# Side-chain choices in a minibinder for a putative phosphoglycerate mutase

The site on this putative phosphoglycerate mutase from Rhodospirillales posed a problem of mixed chemistry. Its helices and loops placed hydrophobic side chains among arginines and aspartates, so a binder had to cover nonpolar surface while accommodating charges of both signs. Every structure and binding effect described here was inferred by computation, and none was measured.

Target sequence: MPMQLLRQTFYFLRHGETDWNRIGLVQGRVNMPLNGTGLAQARAARDLLRDAGIGTICTSPLDRAQLTADIIAAGLHVPVRVIDNLRECGFGAREGHPKGAWYDAWRNGTTPAGAERFPAFLERALDGLNEALSCPGPVLIVAHGGIYGAIERFAGIARRERIPNGVPLFHAPPPKPLLAWRRQQIAGFAAA

Starting binder, 64 residues: MRLFTRSELARFRSRREFLRDIALYLAAVRRFYRRTGDREYLRPRLRDARAQIADYRRTHRFAD

Structure prediction before any mutation:
Amino acid sequence: MPMQLLRQTFYFLRHGETDWNRIGLVQGRVNMPLNGTGLAQARAARDLLRDAGIGTICTSPLDRAQLTADIIAAGLHVPVRVIDNLRECGFGAREGHPKGAWYDAWRNGTTPAGAERFPAFLERALDGLNEALSCPGPVLIVAHGGIYGAIERFAGIARRERIPNGVPLFHAPPPKPLLAWRRQQIAGFAAA
Amino acid sequence: MRLFTRSELARFRSRREFLRDIALYLAAVRRFYRRTGDREYLRPRLRDARAQIADYRRTHRFAD
């Protein structure tokens, strides 16, 4: 069967900024905490989402995502579910180093030492995304840049080179399967 | 340096909300320190959080 996102509306939020985001280093599974900008971004996202009617927040287990989700949840009074498969891709030897040409090579099948293979990452990311999309909606998914790359691929949405931290993105399924999903950016804090 | 700006401090709705966010932040910073041993990451962030608590108390009063 073709692998597809469950057809539910959702919001996606890349976790708030960390110090490694600010200096352009890839984090993967390194569990960097939010920095001060990241905390402010989480609060701003909470304010932007106040009237979105969020029924469930689903988050990556990594600290930067969970803290973002917890700040938002406290203001919205909604349950938070931690979904392990929403964690960022393990980038192995590339963790702590700049994003570069290796990132596109990884997406095309050239796996850095110790990193998750891209097809395996896509498979488990879809499992995590569909676990989230089975929750009472609208769902807010708090996760990572790699996870958003998987969303773009499964939703048929044009790839963005960079997704800003803390900016909510709304997604709605197309009227027919296999067409591209609709995406709308919710106004938010610009990432550096 | 600063965890929150003055404008951001003014937007906390209660002492409980402010202290909750700081506690969540510090728990994450301490977990990172326990995993890495990185004192140079921990020390300034602990110092900055303590300064922010003091600054908040000086600029915002709440009934206890």

Each candidate was made from the reference, the best design up to that point, and compared with it. All replacements were in the binder.

## Glutamate 8 to glutamine

With glutamate 8 changed to glutamine, the binder was predicted to hold the target more strongly. Both side chains, in the first helix, rested against target Ala40, so the contacts did not explain the gain. A neutral amide may have been easier than a carboxylate to place beside a methyl group. This candidate became the reference.

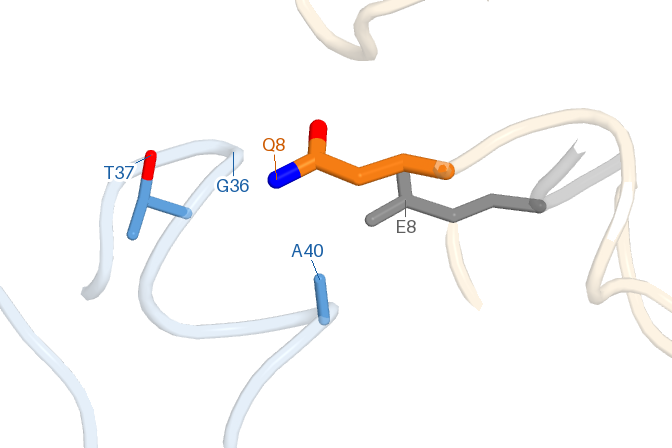
Glutamate 8 to glutamine near target Gly36, Thr37 and Ala40, with the old side chain gray, the new one orange and target residues blue, as in all the close-ups. Only one of the repeated predictions is pictured each time, with dashes for its possible hydrogen bonds; the text counts only contacts that most of the models share.

## Arginine 11 to threonine

On replacing arginine 11 with threonine, predicted binding went up. In the first helix, Arg11 had formed a salt bridge with target Asp47, whereas Thr11 made a hydrogen bond to target Arg43. A small hydroxyl-bearing residue plausibly suited that positive neighbor better than another arginine did. The replacement was carried forward.

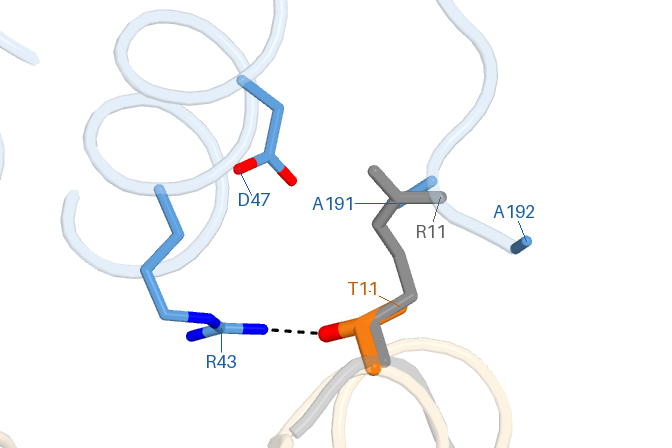
Arginine 11 to threonine, with target Arg43 and Asp47.

## Tyrosine 25 to leucine

For the tyrosine 25 to leucine variant, modelled binding deteriorated. Tyr25, in the second helix, had lain against target Leu34 and Leu39. Leucine kept the Leu39 contact but traded Leu34 for Asn35, and binder Leu3 lost touch with target Gly36. The smaller side chain probably covered this hydrophobic patch less well, and tyrosine stayed.

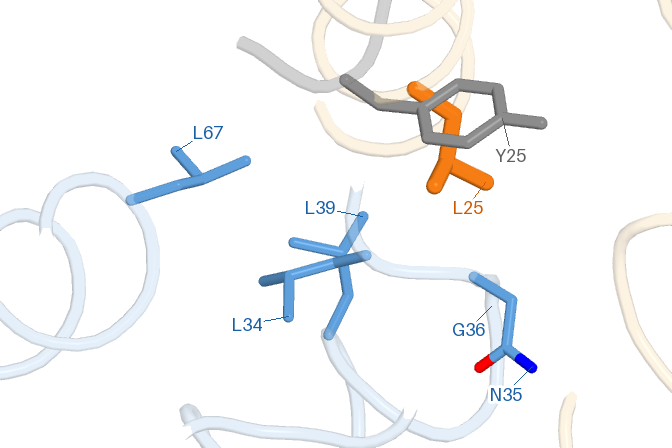
Tyrosine 25 to leucine, with target Leu34, Asn35, Gly36, Leu39 and Leu67.

## Alanine 10 to leucine

Changed from alanine 10 to leucine, the binder was expected to bind about as strongly as before. Neither residue at this first-helix position made a lasting contact with the target, so the added hydrophobic bulk apparently had nothing there to cover. The reference kept alanine.

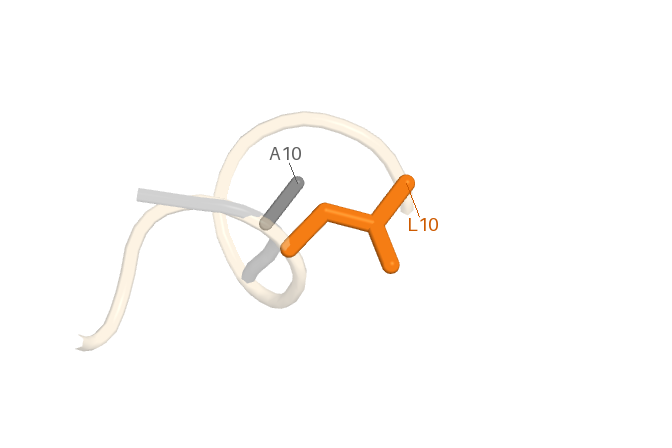
Alanine 10 to leucine, with no target residue near enough to draw.

## Leucine 24 to methionine

With leucine 24 replaced by methionine, predicted binding stayed roughly level. Both side chains reached from the second helix to target Leu67. That contact seemed to accept either a branched or a flexible nonpolar chain of similar size, and leucine was retained.

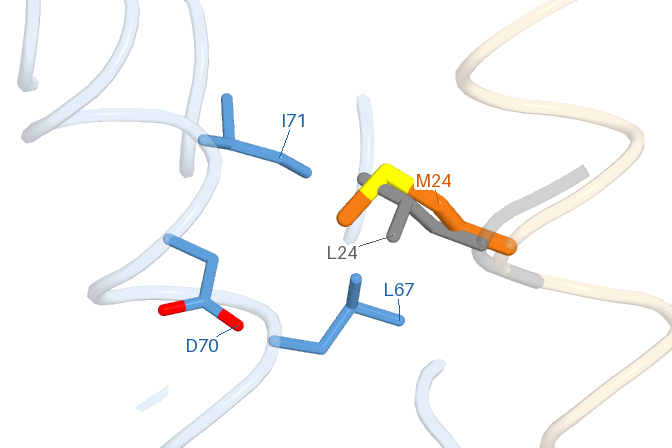
Leucine 24 to methionine, with target Leu67, Asp70 and Ile71.

## Alanine 28 to asparagine, arginine 35 to glutamate, arginine 61 to glycine

For the candidate combining alanine 28 to asparagine, arginine 35 to glutamate and arginine 61 to glycine, computed binding improved. In the second helix, Asn28 preserved alanine's contact with target Pro33 and also reached Asp63, a suitable partner for an amide. Glu35 gave up arginine's salt bridge to Asp63 and only grazed target Asn31, while binder Arg31 gained packing against Asp63. Loop position 61 had no persistent target contact in either form.

Asn28 and Arg31 may have compensated for the lost bridge, but no single replacement could be credited. All three entered the reference.

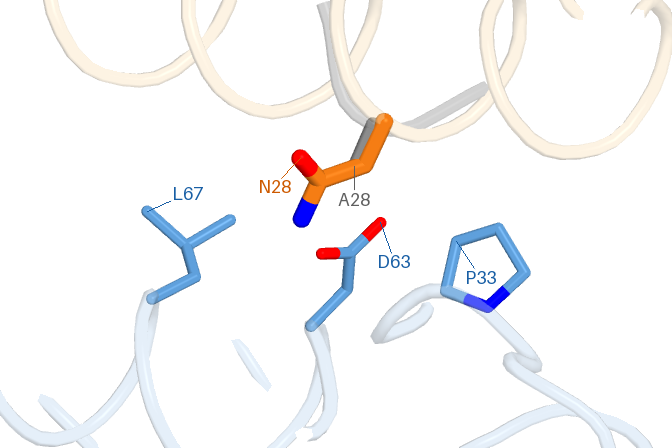
Alanine 28 to asparagine, with target Pro33, Asp63 and Leu67.

## Leucine 24 to arginine, phenylalanine 32 to histidine, glutamate 35 to arginine

Given leucine 24 to arginine, phenylalanine 32 to histidine and glutamate 35 to arginine together, the binder was predicted to bind far less strongly. All three lay in the second helix. Arg24 still met target Leu67, but brought a charge to a hydrophobic contact. Phe32 had spanned target Asn31, Met32 and Pro33, whereas the smaller, more polar histidine reached only Pro33.

Arg35 lay against Asn31 and restored the bridge to Asp63, which did not rescue the combination. Poorer nonpolar packing was a plausible cause, and the candidate was set aside.

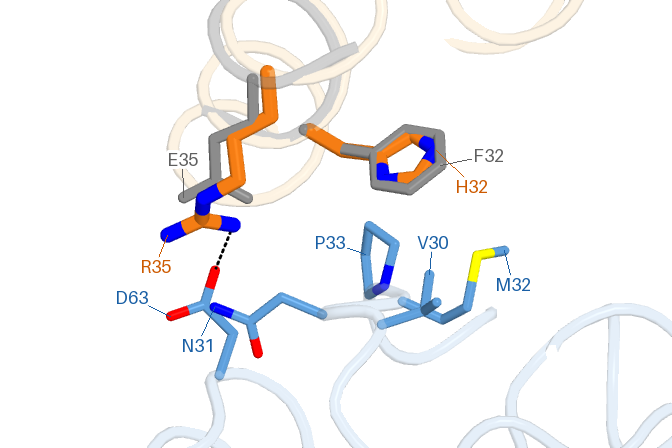
Phenylalanine 32 to histidine and glutamate 35 to arginine, with target Val30, Asn31, Met32, Pro33 and Asp63.

## Tyrosine 25 to phenylalanine

On exchanging tyrosine 25 for phenylalanine, predicted binding went down. The ring still sat on target Leu39. Elsewhere, binder Glu17 gained packing against target Arg43, and binder Asn28 lost contact with Pro33. Taken with the leucine result, this suggested that hydrophobicity alone was insufficient and that the hydroxyl contributed, although no hydrogen bond from it to the target was identified. Tyr25 remained.

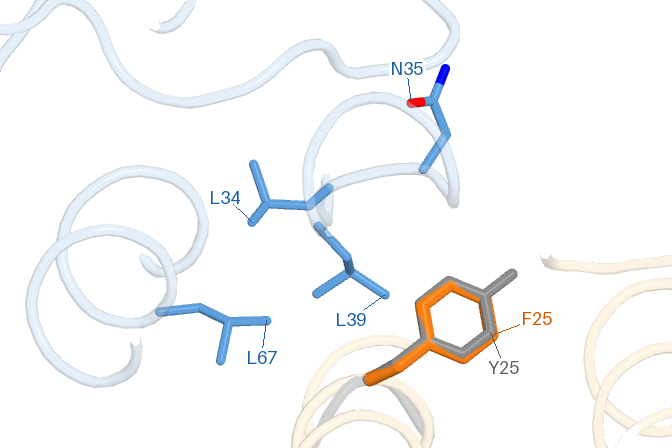
Tyrosine 25 to phenylalanine, with target Leu34, Asn35, Leu39 and Leu67.

## Phenylalanine 4 to histidine

For the phenylalanine 4 to histidine variant, expected binding deteriorated sharply. Phe4, in the N-terminal loop, had covered target Gly36 and Leu39, but with histidine the binder could not be placed reliably. Glycine leaves a helix surface open to a flat hydrophobic ring, and the polar imidazole was probably a poor substitute there. The reference stood.

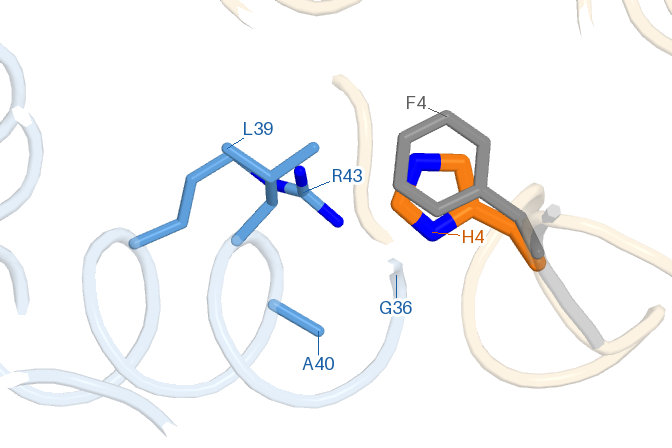
Phenylalanine 4 to histidine, with target Gly36, Leu39, Ala40 and Arg43.

## Threonine 11 to serine, arginine 31 to isoleucine, arginine 45 to glutamate

Edited by threonine 11 to serine, arginine 31 to isoleucine and arginine 45 to glutamate, the binder was expected to bind much more weakly. No dependable pose emerged. In the reference, Thr11 had hydrogen-bonded to target Arg43, second-helix Arg31 had formed a salt bridge with target Asp63, and third-helix Arg45 had paired with target Asp19.

Serine retained a hydroxyl, but isoleucine could form no salt bridge and glutamate would be expected to repel Asp19. The lost charge pairing was a likely explanation, though the effects were not separated. None of these replacements was kept.

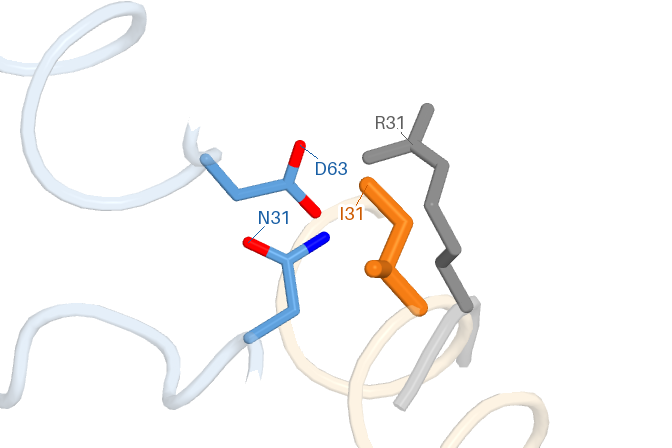
Arginine 31 to isoleucine near target Asn31 and Asp63, with the candidate superimposed on the reference pose.

## Glutamate 17 to aspartate, aspartate 21 to asparagine, tyrosine 41 to arginine

With glutamate 17 to aspartate, aspartate 21 to asparagine and tyrosine 41 to arginine combined, modelled binding fell. The binder also adopted a different pose. In the second helix, Glu17 and Asp21 had formed salt bridges with target Arg46 and Arg43, respectively. The shorter Asp17 found no regular partner, and neutral Asn21 only brushed target Asp19, Met32 and Pro33.

In the third helix, Tyr41 had covered Met32 and Pro33, whereas Arg41 paired with target Asp70. That bridge belonged to the new pose and apparently did not offset the losses. The reference was unchanged.

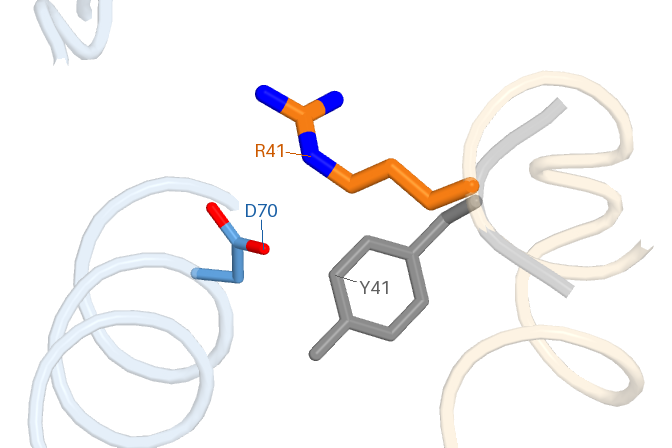
Tyrosine 41 to arginine near target Asp70, with the earlier binder superimposed on the new pose.

## Glutamate 17 to alanine, tyrosine 25 to methionine, glutamate 35 to arginine

For the variant carrying glutamate 17 to alanine, tyrosine 25 to methionine and glutamate 35 to arginine, predicted binding deteriorated greatly. Ala17 could not maintain the bridge to target Arg46, and Met25 kept the contact with target Leu39 but lacked tyrosine's ring and hydroxyl. Arg35 again met target Asn31 and paired with Asp63. Meanwhile binder Leu3 slipped off Gly36, and binder Asn28 off Asp63. Any of these changes might have contributed, and the candidate was dropped.

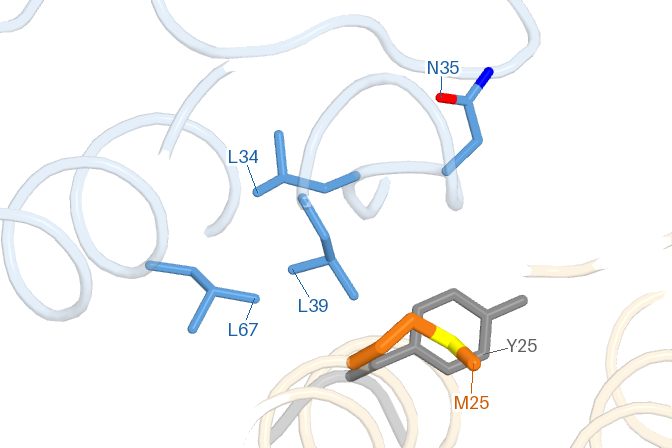
Tyrosine 25 to methionine, with target Leu34, Asn35, Leu39 and Leu67.

## Aspartate 21 to isoleucine

With aspartate 21 changed to isoleucine, the binder was predicted to bind far less strongly. Asp21 had formed a salt bridge with target Arg43, and without it no trustworthy pose was found. Although target Leu39 and Ile71 lay nearby, this position seemed to need a partner for the arginine more than added hydrophobic bulk. Aspartate stayed.

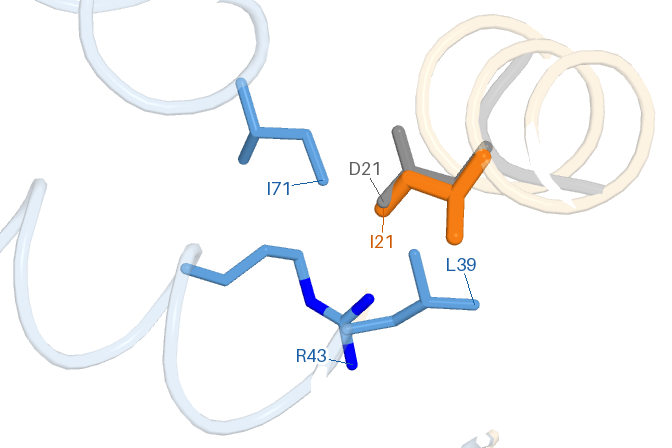
Aspartate 21 to isoleucine near target Leu39, Arg43 and Ile71, with the candidate superimposed on the reference pose.

## Tyrosine 41 to tryptophan

On replacing tyrosine 41 with tryptophan, computed binding went down. Both rings lay on target Met32 and Pro33. Binder Gln8 gained a hydrogen bond to target Thr37, binder Phe32 reached target Val30, and binder Arg13 drew away from the like-charged Arg46, but binder Val29 lost Pro33. These mostly favorable-looking shifts did not explain the decline, though the larger indole may have disturbed the fit around the proline. Tyrosine was retained.

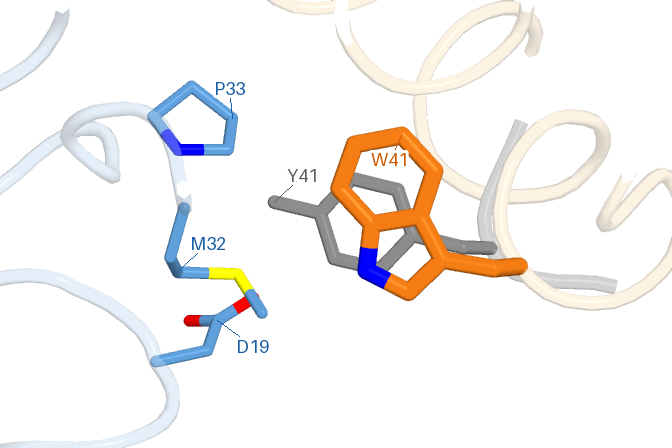
Tyrosine 41 to tryptophan, with target Asp19, Met32 and Pro33.

## Glutamine 52 to threonine

For the glutamine 52 to threonine variant, predicted binding improved. Neither residue at this third-helix position engaged the target consistently. Elsewhere, binder Phe4 gained packing against target Arg43, while binder Gln8 left Ala40. The effect was presumably indirect, perhaps a small adjustment in how the binder's helices sat together. This candidate became the reference.

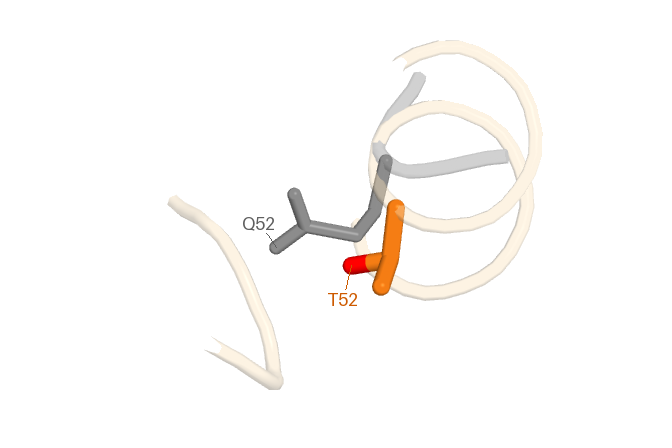
Glutamine 52 to threonine, with no target residue within drawing range.

## Arginine 2 to leucine

Changed from arginine 2 to leucine, the binder was expected to hold the target much less strongly. Neither side chain had a stable target contact, but binder Phe4 lost its packing on target Arg43 and binder Gln8 returned to Ala40. Arg2 may have helped arrange the N-terminal loop, although the contacts hardly accounted for so large a drop. It was kept.

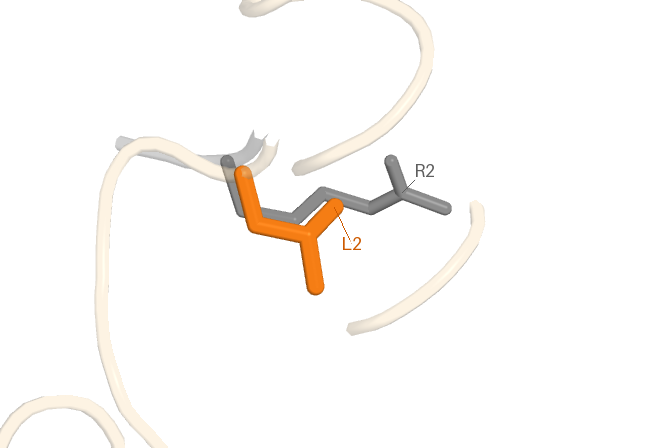
Arginine 2 to leucine, with no target residue close enough to show.

## Aspartate 21 to isoleucine, with threonine 52 present

When aspartate 21 to isoleucine was tried in the updated reference, predicted binding went down steeply. The replacement again removed the salt bridge to target Arg43 and left the binder's placement uncertain. The repeat supported the inference that this carboxylate helped anchor the complex, and Asp21 remained.

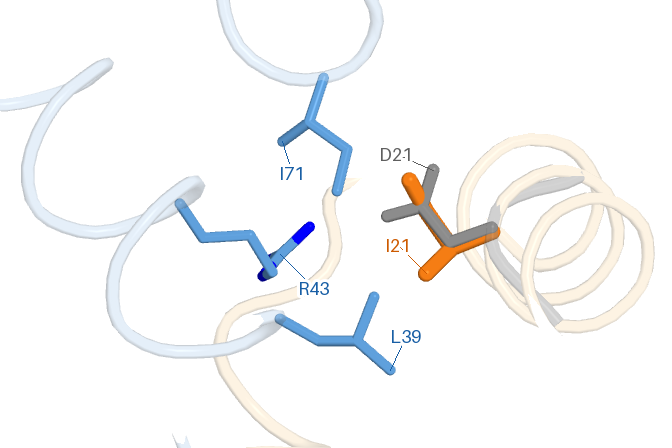
Aspartate 21 to isoleucine in the Thr52 binder, superimposed on the reference pose beside target Leu39, Arg43 and Ile71.

## Serine 7 to glutamate, tyrosine 25 to phenylalanine, leucine 46 to valine

For the candidate with serine 7 to glutamate, tyrosine 25 to phenylalanine and leucine 46 to valine, modelled binding deteriorated. Position 7 in the first helix and position 46 in the third had no sustained target contact before or after. Phe25 preserved the packing on target Leu39. Its earlier cost as a lone replacement made it a plausible contributor, without clearing the other two. The reference stood.

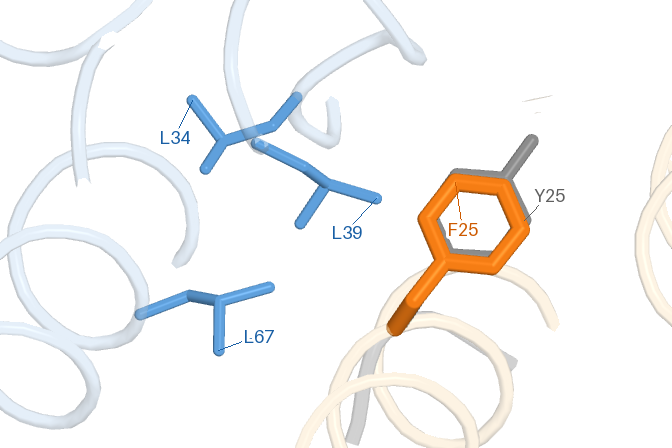
Tyrosine 25 to phenylalanine, with target Leu34, Leu39 and Leu67.

## The resulting design and what the target favored

The best design was the glutamine 52 to threonine candidate, which also carried Gln8, Thr11, Asn28, Glu35 and Gly61. Its interface was modelled with confidence, and its predicted binding was far stronger than that of the starting binder.

Final binder sequence: MRLFTRSQLATFRSRREFLRDIALYLANVRRFYRETGDREYLRPRLRDARATIADYRRTHGFAD

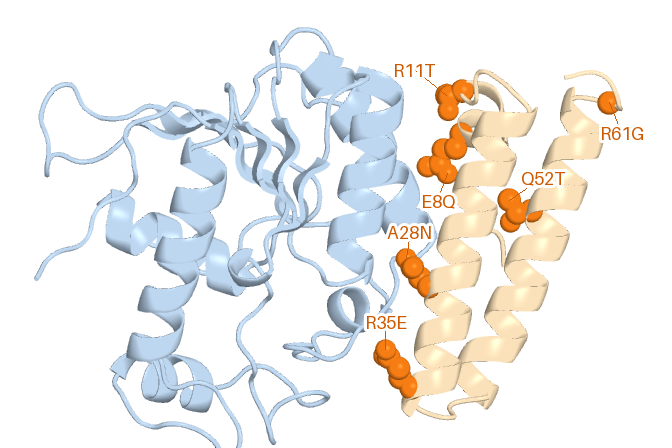
The whole final complex, with the target pale blue, the binder pale orange and the side chains that differ from the start as orange spheres.

The predictions favored acidic and polar partners for the target's arginines. Binder Asp21 paired with Arg43, Glu17 reached both Arg43 and Arg46, and Thr11 hydrogen-bonded to Arg43. The target's aspartates took the complementary chemistry, with binder Arg31 and Asn28 at Asp63 and binder Arg45 at Asp19. Evidence was clearest for Asp21 and Thr11, since the others were changed only in combinations.

On the nonpolar surface, the predictions favored phenylalanine at binder position 4 and tyrosine at 25 against target Leu39, and leucine or methionine at 24 against Leu67. Binder Phe32 and Tyr41 covered target Met32 and Pro33, with binder Val29 also on the proline.

The predictions argued against histidine at binder position 4, a hydrophobic residue in place of Asp21, smaller substitutes for Tyr25 and a larger ring at 41. They gave no support to restoring Arg35 merely for its salt bridge. They also favored keeping Arg2 and Thr52, so a position without a target contact could not be assumed free to change.